Client: Which surface of the target does this nanobody cover? The target is a transcriptional regulator from Gammaproteobacteria.

Target sequence: MRNSTASQKKQSKGSSGNWHRADIVAALHKRGLTLASLSRSHGLAPRTLNNALERHYPRAERIIAGALDTIPETLWPERYELKTGQKSK

Starting nanobody: QVQLVESGGGMVQPGGSLRLSCAASGFGDYVILSTWVRRAPGKGPEWVSTIWHTSGKPDYADSVKGRFTISRDNAKNTLYLQMNSLKPEDTALYYCAKLVGSGGSARIYWGQGTQVTVSS

Folding the sequences together gives this model.
């Protein structure tokens, strides 16, 4: 069985796009987490993790992605792929 | 009732190693994650490392990745931070914290901190 019989590459419009902020927040809530609780437990200012929902912020992105047991490139593919391999900070 | 006690800090030369411990007592079964956060002189808090309790997966700040290792010993209810290849910029007061969830409400507990000083 080809585990990739499905879309090997998000070919649909929008399927290759960043996760919607509402979906990220909902996924955290299903795990008993909020951006605020993650911020506080990481010693961050209250809105620091919220900034990753609005702009590229690699540190905050890793914290959020880790909470969802994934990597930032999965949540925000547009922020990483089109940078042509340049490393994010 | 609930206590976090850090230990293992001290003075060390650049390139040296230390292992911090965070002994926990009075916690129930619902610790979601544990973190290490440090505060350097005159600076705000800086995240160092996280370990998720359900998966056991660690994560690290870029500045310490490859040099520091977070781990847990469930039998001893103790969190560790192994710090290798220490640099002067690692000088800080190191705190452990635990995020505890219950019924949709999360509570954070902090230790008192342990000082790490890296200098010649």
């Amino acid at each position: 069985m080809r585990n990739s019989t499905a879309s090997q590459k998000k070919q649909s419009k929008g399927s290759s796009g960043n996760w919607h902020r509402a979906d990220i927040v909902a996924a955290l809530h299903k795990r008993g987490l909020t951006l605020a609780s993650l911020s506080r437990s990481h010693g961050l200012a209250p809105r620091t993790l919220n900034n990753a929902l609005e702009r590229h912020y690699p540190r905050a992105e890793r914290i959020i992605a880790g909470a969802l047991d994934t990597i930032p490139e999965t949540l925000w593919p547009e922020r990483y792929e089109l940078k042509t391999g340049q490393k994010s900070k | 009732q609930v206590q976090l006690v850090e230990s293992g800090g001290g003075m060390v030369q650049p390139g040296g190693s230390l292992r911090l411990s965070c002994a926990a007592s009075g916690f129930g079964d619902y610790v979601i994650l544990s973190t290490w956060v440090r505060r350097a002189p005159g600076k705000g808090p800086e995240w160092v490392s996280t370990i998720w309790h359900t998966s056991g997966k660690p994560d690290y700040a870029d500045s310490v990745k490859g040099r520091f290792t977070i781990s847990r010993d469930n039998a001893k209810n103790t969190l560790y931070l192994q710090m290798n290849s220490l640099k002067p910029e690692d000088t800080a007061l190191y705190y452990c914290a635990k995020l505890v969830g219950s019924g949709g409400s999360a509570r954070i507990y902090w230790g008192q901190g342990t000082q790490v000083t890296v200098s010649s």

Consultant: It covers a largely helical patch, formed by target residues from L33 to G43 and from R59 to A67, using its three CDR loops and part of its framework. The structures and every effect on binding I describe are computed, not measured.

Client: What does T35V/L99Y do to the starting design?

Consultant: Binder T35, in CDR1, hydrogen-bonds to the backbone of target S41 and rests against H42. Binder L99, in CDR3, lies against target L33, S37 and S41. The mutant is predicted to bind worse, and has no reliable placement. Valine lacks threonine's hydroxyl and tyrosine may be too bulky, so either could be responsible.

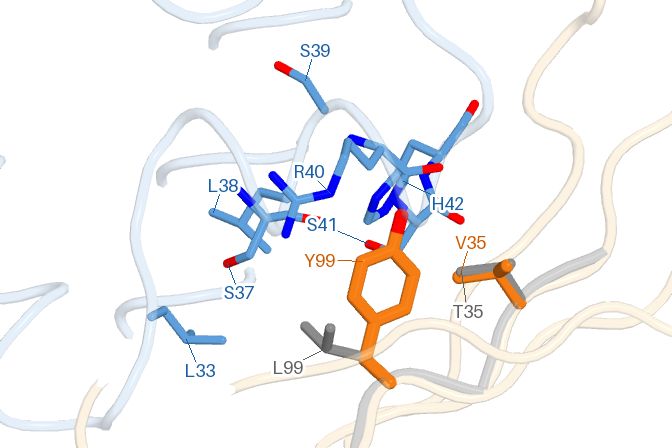
T35V/L99Y overlaid on the earlier pose near target L33, S37, S41 and H42, with old side chains gray, new ones orange and target residues blue. Throughout, dashed lines are the polar contacts of just the one model drawn; the discussion ignores those that don't recur across predictions.

Client: And L33R/A97L?

Consultant: The binder's own L33, in CDR1, grazes target L38, S41 and H42, while A97 in CDR3 just reaches target S41. Predicted binding is reduced, and the pose is uncertain. Light contact need not mean spare room, and these larger side chains may crowd the site.

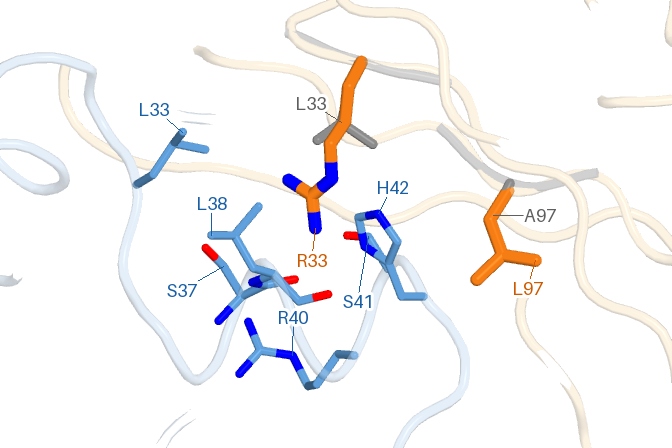
L33R/A97L overlaid on the earlier pose, beside target L38, S41 and H42.

Client: How does I32Y/W52M fare?

Consultant: Binder I32, in CDR1, meets target L33, and W52, in CDR2, covers target L38, G66 and A67. Predicted affinity is lower. With no dependable pose, I can only suspect the loss of tryptophan's broad ring; the tyrosine could also contribute.

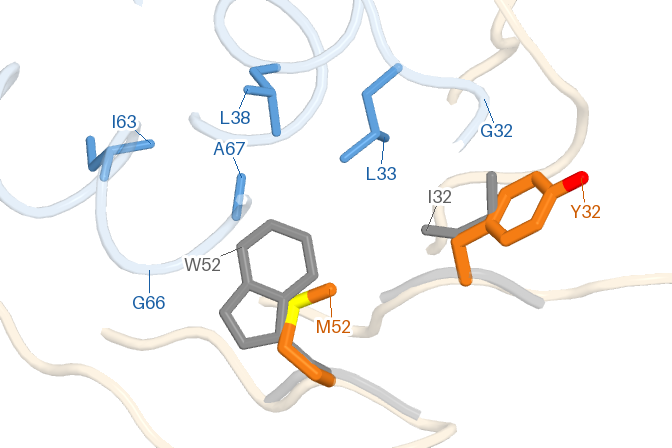
I32Y/W52M placed on the earlier pose, with target L33, L38, G66 and A67.

Client: What about L99I/A106D?

Consultant: Both are in CDR3, where L99 contacts target L33, S37 and S41, and A106 brushes target S37. This mutant is predicted to bind worse, so the start remains the running best. Its contacts are uncertain, but isoleucine's different branching or a partly buried aspartate might be costly.

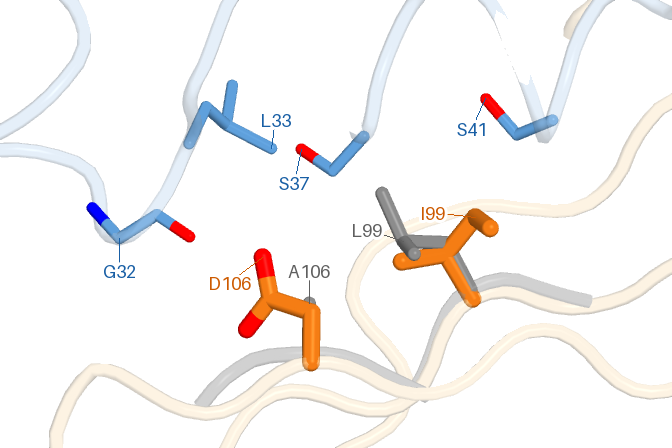
L99I/A106D placed on the earlier pose, with target G32, L33, S37 and S41.

Client: What happens with S55T/A106P?

Consultant: Binder S55, in CDR2, has no lasting target contact, and A106 only skims target S37. Predicted binding is improved, making this the running best. Binder T55 now touches target D69, P106 nestles against target G32, L33, T34 and S37, and binder I108 also reaches S37. Proline's ring plausibly adds surface while stiffening CDR3, though the two changes share the credit.

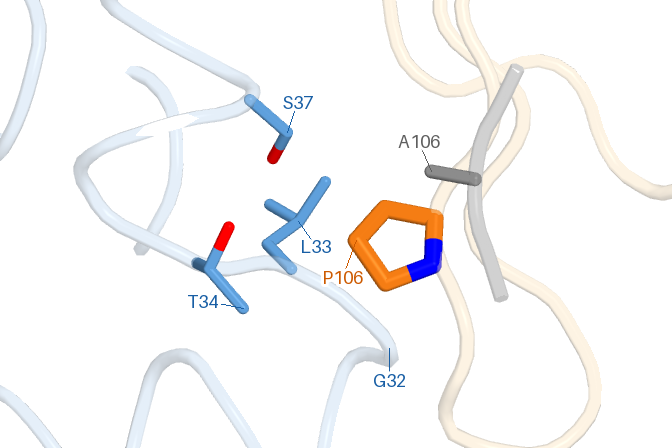
A106P with target G32, L33, T34 and S37.

Client: On that background, what does T35A/A97H do?

Consultant: Binder T35 bonds to the target's S41 backbone and leans on H42; binder A97 lightly touches S41. Predicted affinity is far lower, and no trustworthy pose emerges. Alanine cannot supply the side-chain hydrogen bond, and histidine may not fit where a methyl group does.

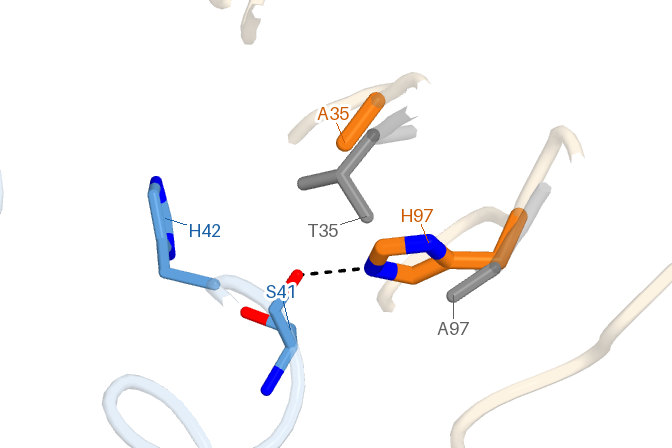
T35A/A97H with target S41 and H42.

Client: And D59S alone?

Consultant: Binder D59, in CDR2, forms a salt bridge with target R62. The mutant is predicted to bind worse. Serine makes no steady contact, and although binder D62 now pairs with target R62, that apparently does not compensate. The placement of the negative charge seems to matter.

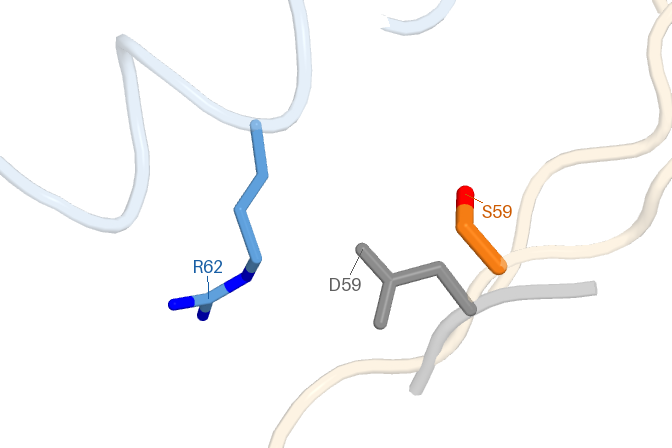
D59S with target R62.

Client: How about T55R/P106S?

Consultant: Binder T55 touches target D69, and P106 lies along target G32, L33, T34 and S37. Predicted binding is essentially unchanged, so the running best stays. R55 finds no stable partner, while S106 hydrogen-bonds to target S37 and the G32 backbone. Those polar contacts may substitute for proline's packing.

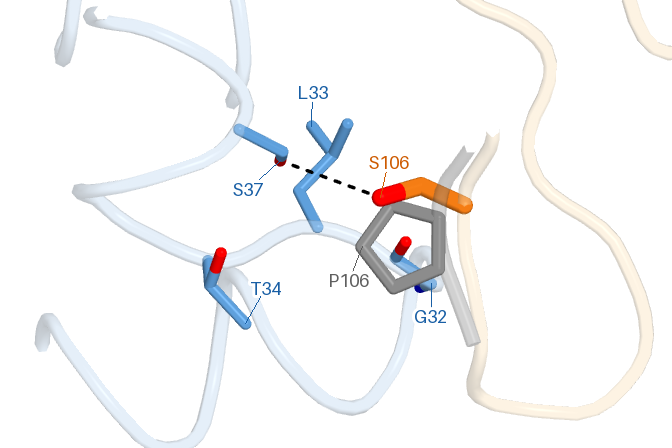
P106S with target G32, L33, T34 and S37.

Client: What comes of T35S/W52F?

Consultant: Binder T35 engages target S41 and H42, and W52 here spans target L38, I63, G66 and A67. Predicted affinity is lower. Serine keeps the backbone hydrogen bond but loses H42, while phenylalanine retains only G66 and A67. Binder P106 also loses target T34, and binder K65 is no longer near the like-charged target R62. Both changes are conservative, but each trims packing surface, which probably explains the result.

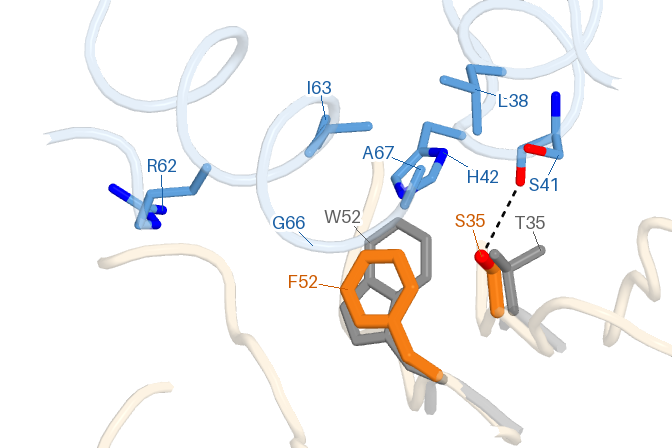
T35S/W52F among target L38, S41, H42, I63, G66 and A67.

Client: And tyrosines, as in T35Y/L99Y?

Consultant: Binder T35 sits against target S41 and H42, and L99 against target L33, S37 and S41. Predicted binding is sharply reduced, with no credible pose. Both positions face S41, so the large rings may overfill that area.

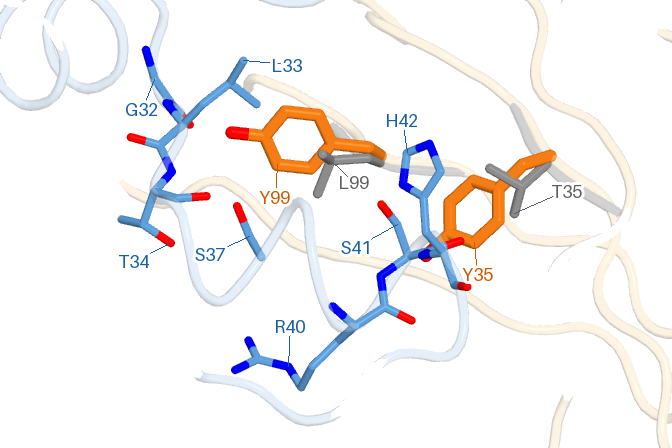
T35Y/L99Y superimposed on the earlier pose, near target L33, S37, S41 and H42.

Client: What does T54R do?

Consultant: Binder T54, in CDR2, makes no consistent contact. The mutant is predicted to bind better and becomes the running best. Arginine lies against target D69 and forms a salt bridge with it. It also approaches the positive target R31, but the attraction evidently outweighs that repulsion. Arginine at neighboring position 55 forms no such bridge, so geometry probably counts as well as charge.

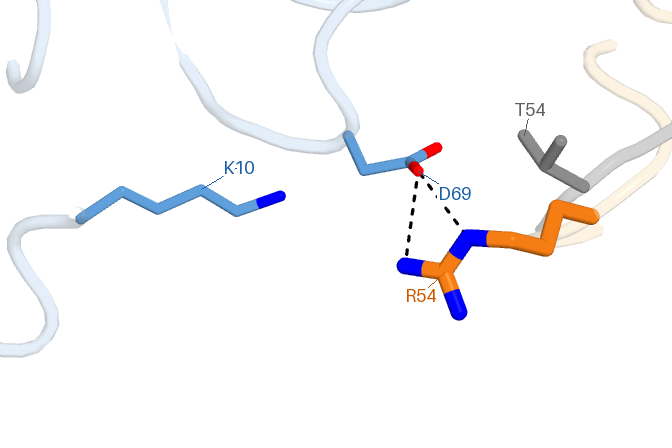
T54R with target K10 and D69.

Client: With R54 in place, how does W52H/P106S do?

Consultant: Binder W52 covers target L38, I63, G66 and A67, and P106 meets target G32, L33, T34 and S37. Predicted affinity is lower. Histidine keeps only G66 and A67, while serine again bonds to G32 and S37. Binder T50, R54 and D59 lose packing on target H42, D69 and R62 respectively, although binder Y60 gains a backbone hydrogen bond to R62. Since P106S is tolerated alongside T55R, the smaller, more polar ring at 52 is the likelier cause.

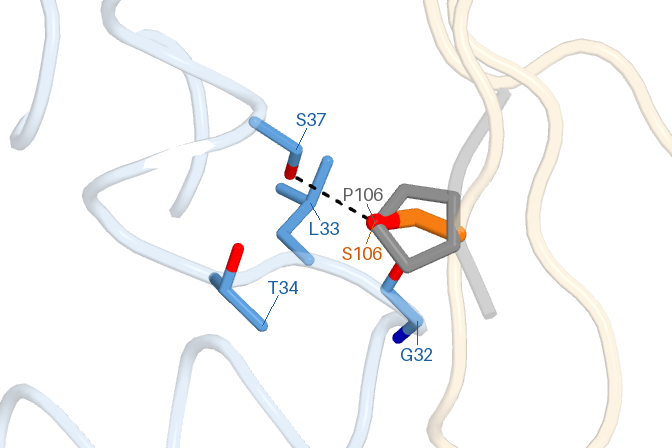
P106S beside target G32, L33, T34 and S37.

Client: What about S105D?

Consultant: Binder S105, in CDR3, only grazes target G32. Predicted binding is about the same, and the change is not kept. Aspartate has no persistent contact, suggesting it faces solvent. Binder D59 loses its packing on target R62, at no evident cost.

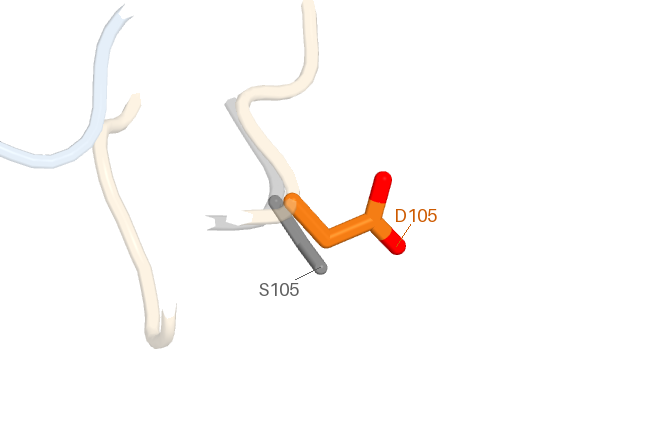
S105D, with no target residue near enough to draw.

Client: And W52V/I108N?

Consultant: Binder W52 rests on target L38, I63, G66 and A67, and I108, in CDR3, on target S37, R40 and S41. This mutant is predicted to bind worse. Valine merely brushes target G66 and D69. Asparagine still contacts R40 and S41 and hydrogen-bonds to the S37 and S41 backbones, and binder W110 gains contact with S41. Those additions probably cannot repay the lost nonpolar surface.

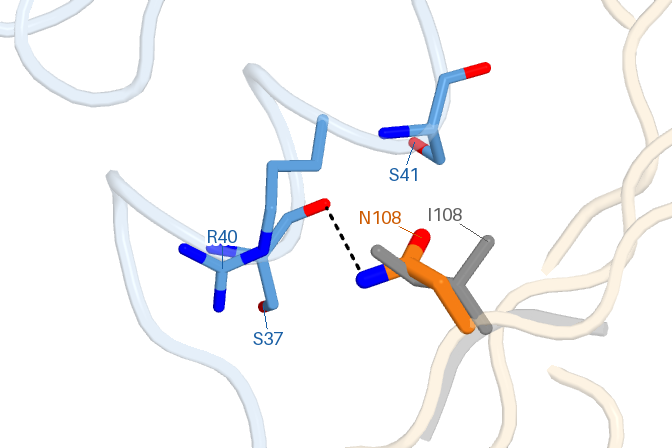
I108N with target S37, R40 and S41.

Client: How does Y30E/G101L fare?

Consultant: Binder Y30, in CDR1, has no steady contact, and G101, in CDR3, skims target R31, G32 and L33. Predicted affinity is much higher, and this becomes the running best. L101 settles against target G32, while E30 has no regular partner. Meanwhile binder R54 loses packing on target D69, and P106 on target G32 and L33. The contacts do not explain so large a gain. Replacing glycine may steady the loop, or glutamate may suit the positively charged target, but neither change is tested alone.

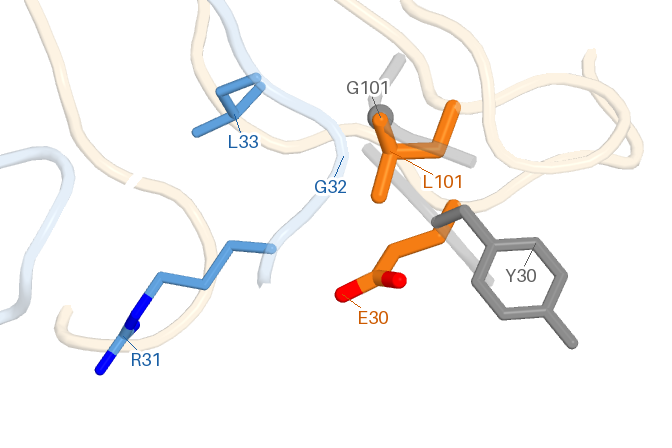
Y30E/G101L with target R31, G32 and L33.

Client: What happens with W52Y/L99M?

Consultant: Binder W52 still spans target L38, I63, G66 and A67, while L99 now rests on target L33. Predicted binding is greatly reduced. Tyrosine keeps G66 and A67 and hydrogen-bonds to the I63 backbone, but loses packing on L38 and I63. Methionine reaches target L33, S37 and L38. Binder K57 and D62 gain salt bridges to target D69 and R62, while binder L33 and D59 lose packing on target H42 and R62. The new contacts seem a poor substitute for the original nonpolar fit, though either change could be at fault.

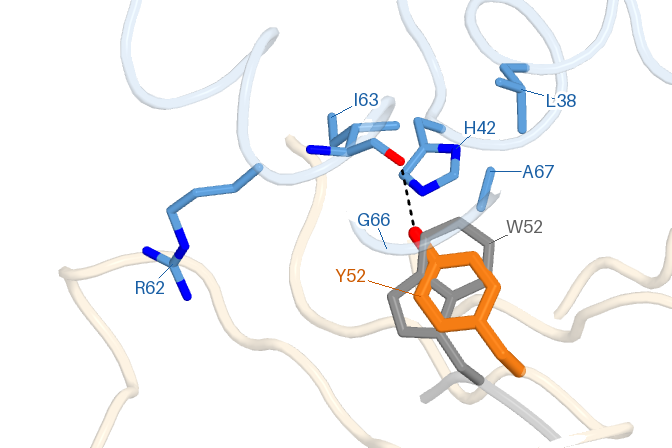
W52Y among target L38, H42, R62, I63, G66 and A67.

Client: Which design is best overall?

Consultant: The one carrying Y30E/T54R/S55T/G101L/A106P. It is predicted to bind far better than the start, and its interface is modelled with confidence.

Final sequence: QVQLVESGGGMVQPGGSLRLSCAASGFGDEVILSTWVRRAPGKGPEWVSTIWHRTGKPDYADSVKGRFTISRDNAKNTLYLQMNSLKPEDTALYYCAKLVLSGGSPRIYWGQGTQVTVSS

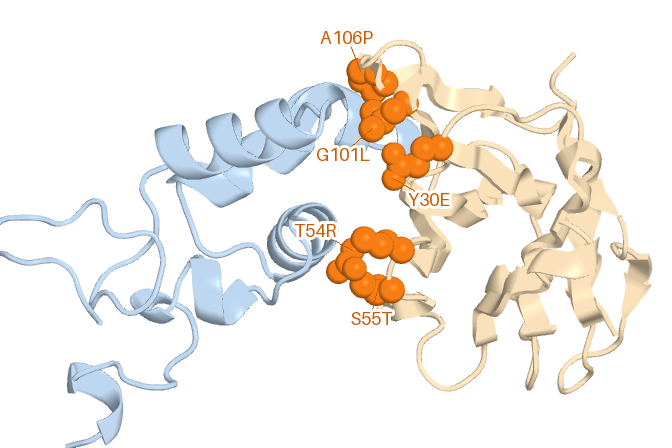
The final complex, with the target pale blue, the binder pale orange and the side chains that differ from the start as orange spheres.

Client: So what does this target want from a binder?

Consultant: The predictions favor tryptophan at binder position 52, across target L38, I63, G66 and A67, and threonine at 35, which both bonds to the target's S41 backbone and packs against H42. They also favor aliphatic L99 near target L33, and I108 along target S37, R40 and S41. Every mutant altering these positions has lower predicted affinity, though each includes a second change. Binder V37, W47 and T50 surround target H42 but are not varied.

For charge, the predictions favor acidic D59 opposite target R62 and basic R54 opposite target D69, each supported by a single change. Near target G32 and S37, they favor leucine at binder 101 and proline at 106, accompanied by E30 and T55 respectively; serine may also serve at 106, and 105 tolerates aspartate. They argue against shrinking W52, removing the charge at 59, or adding bulk around target S41, and extra hydrogen bonds do not appear to make up for lost nonpolar packing.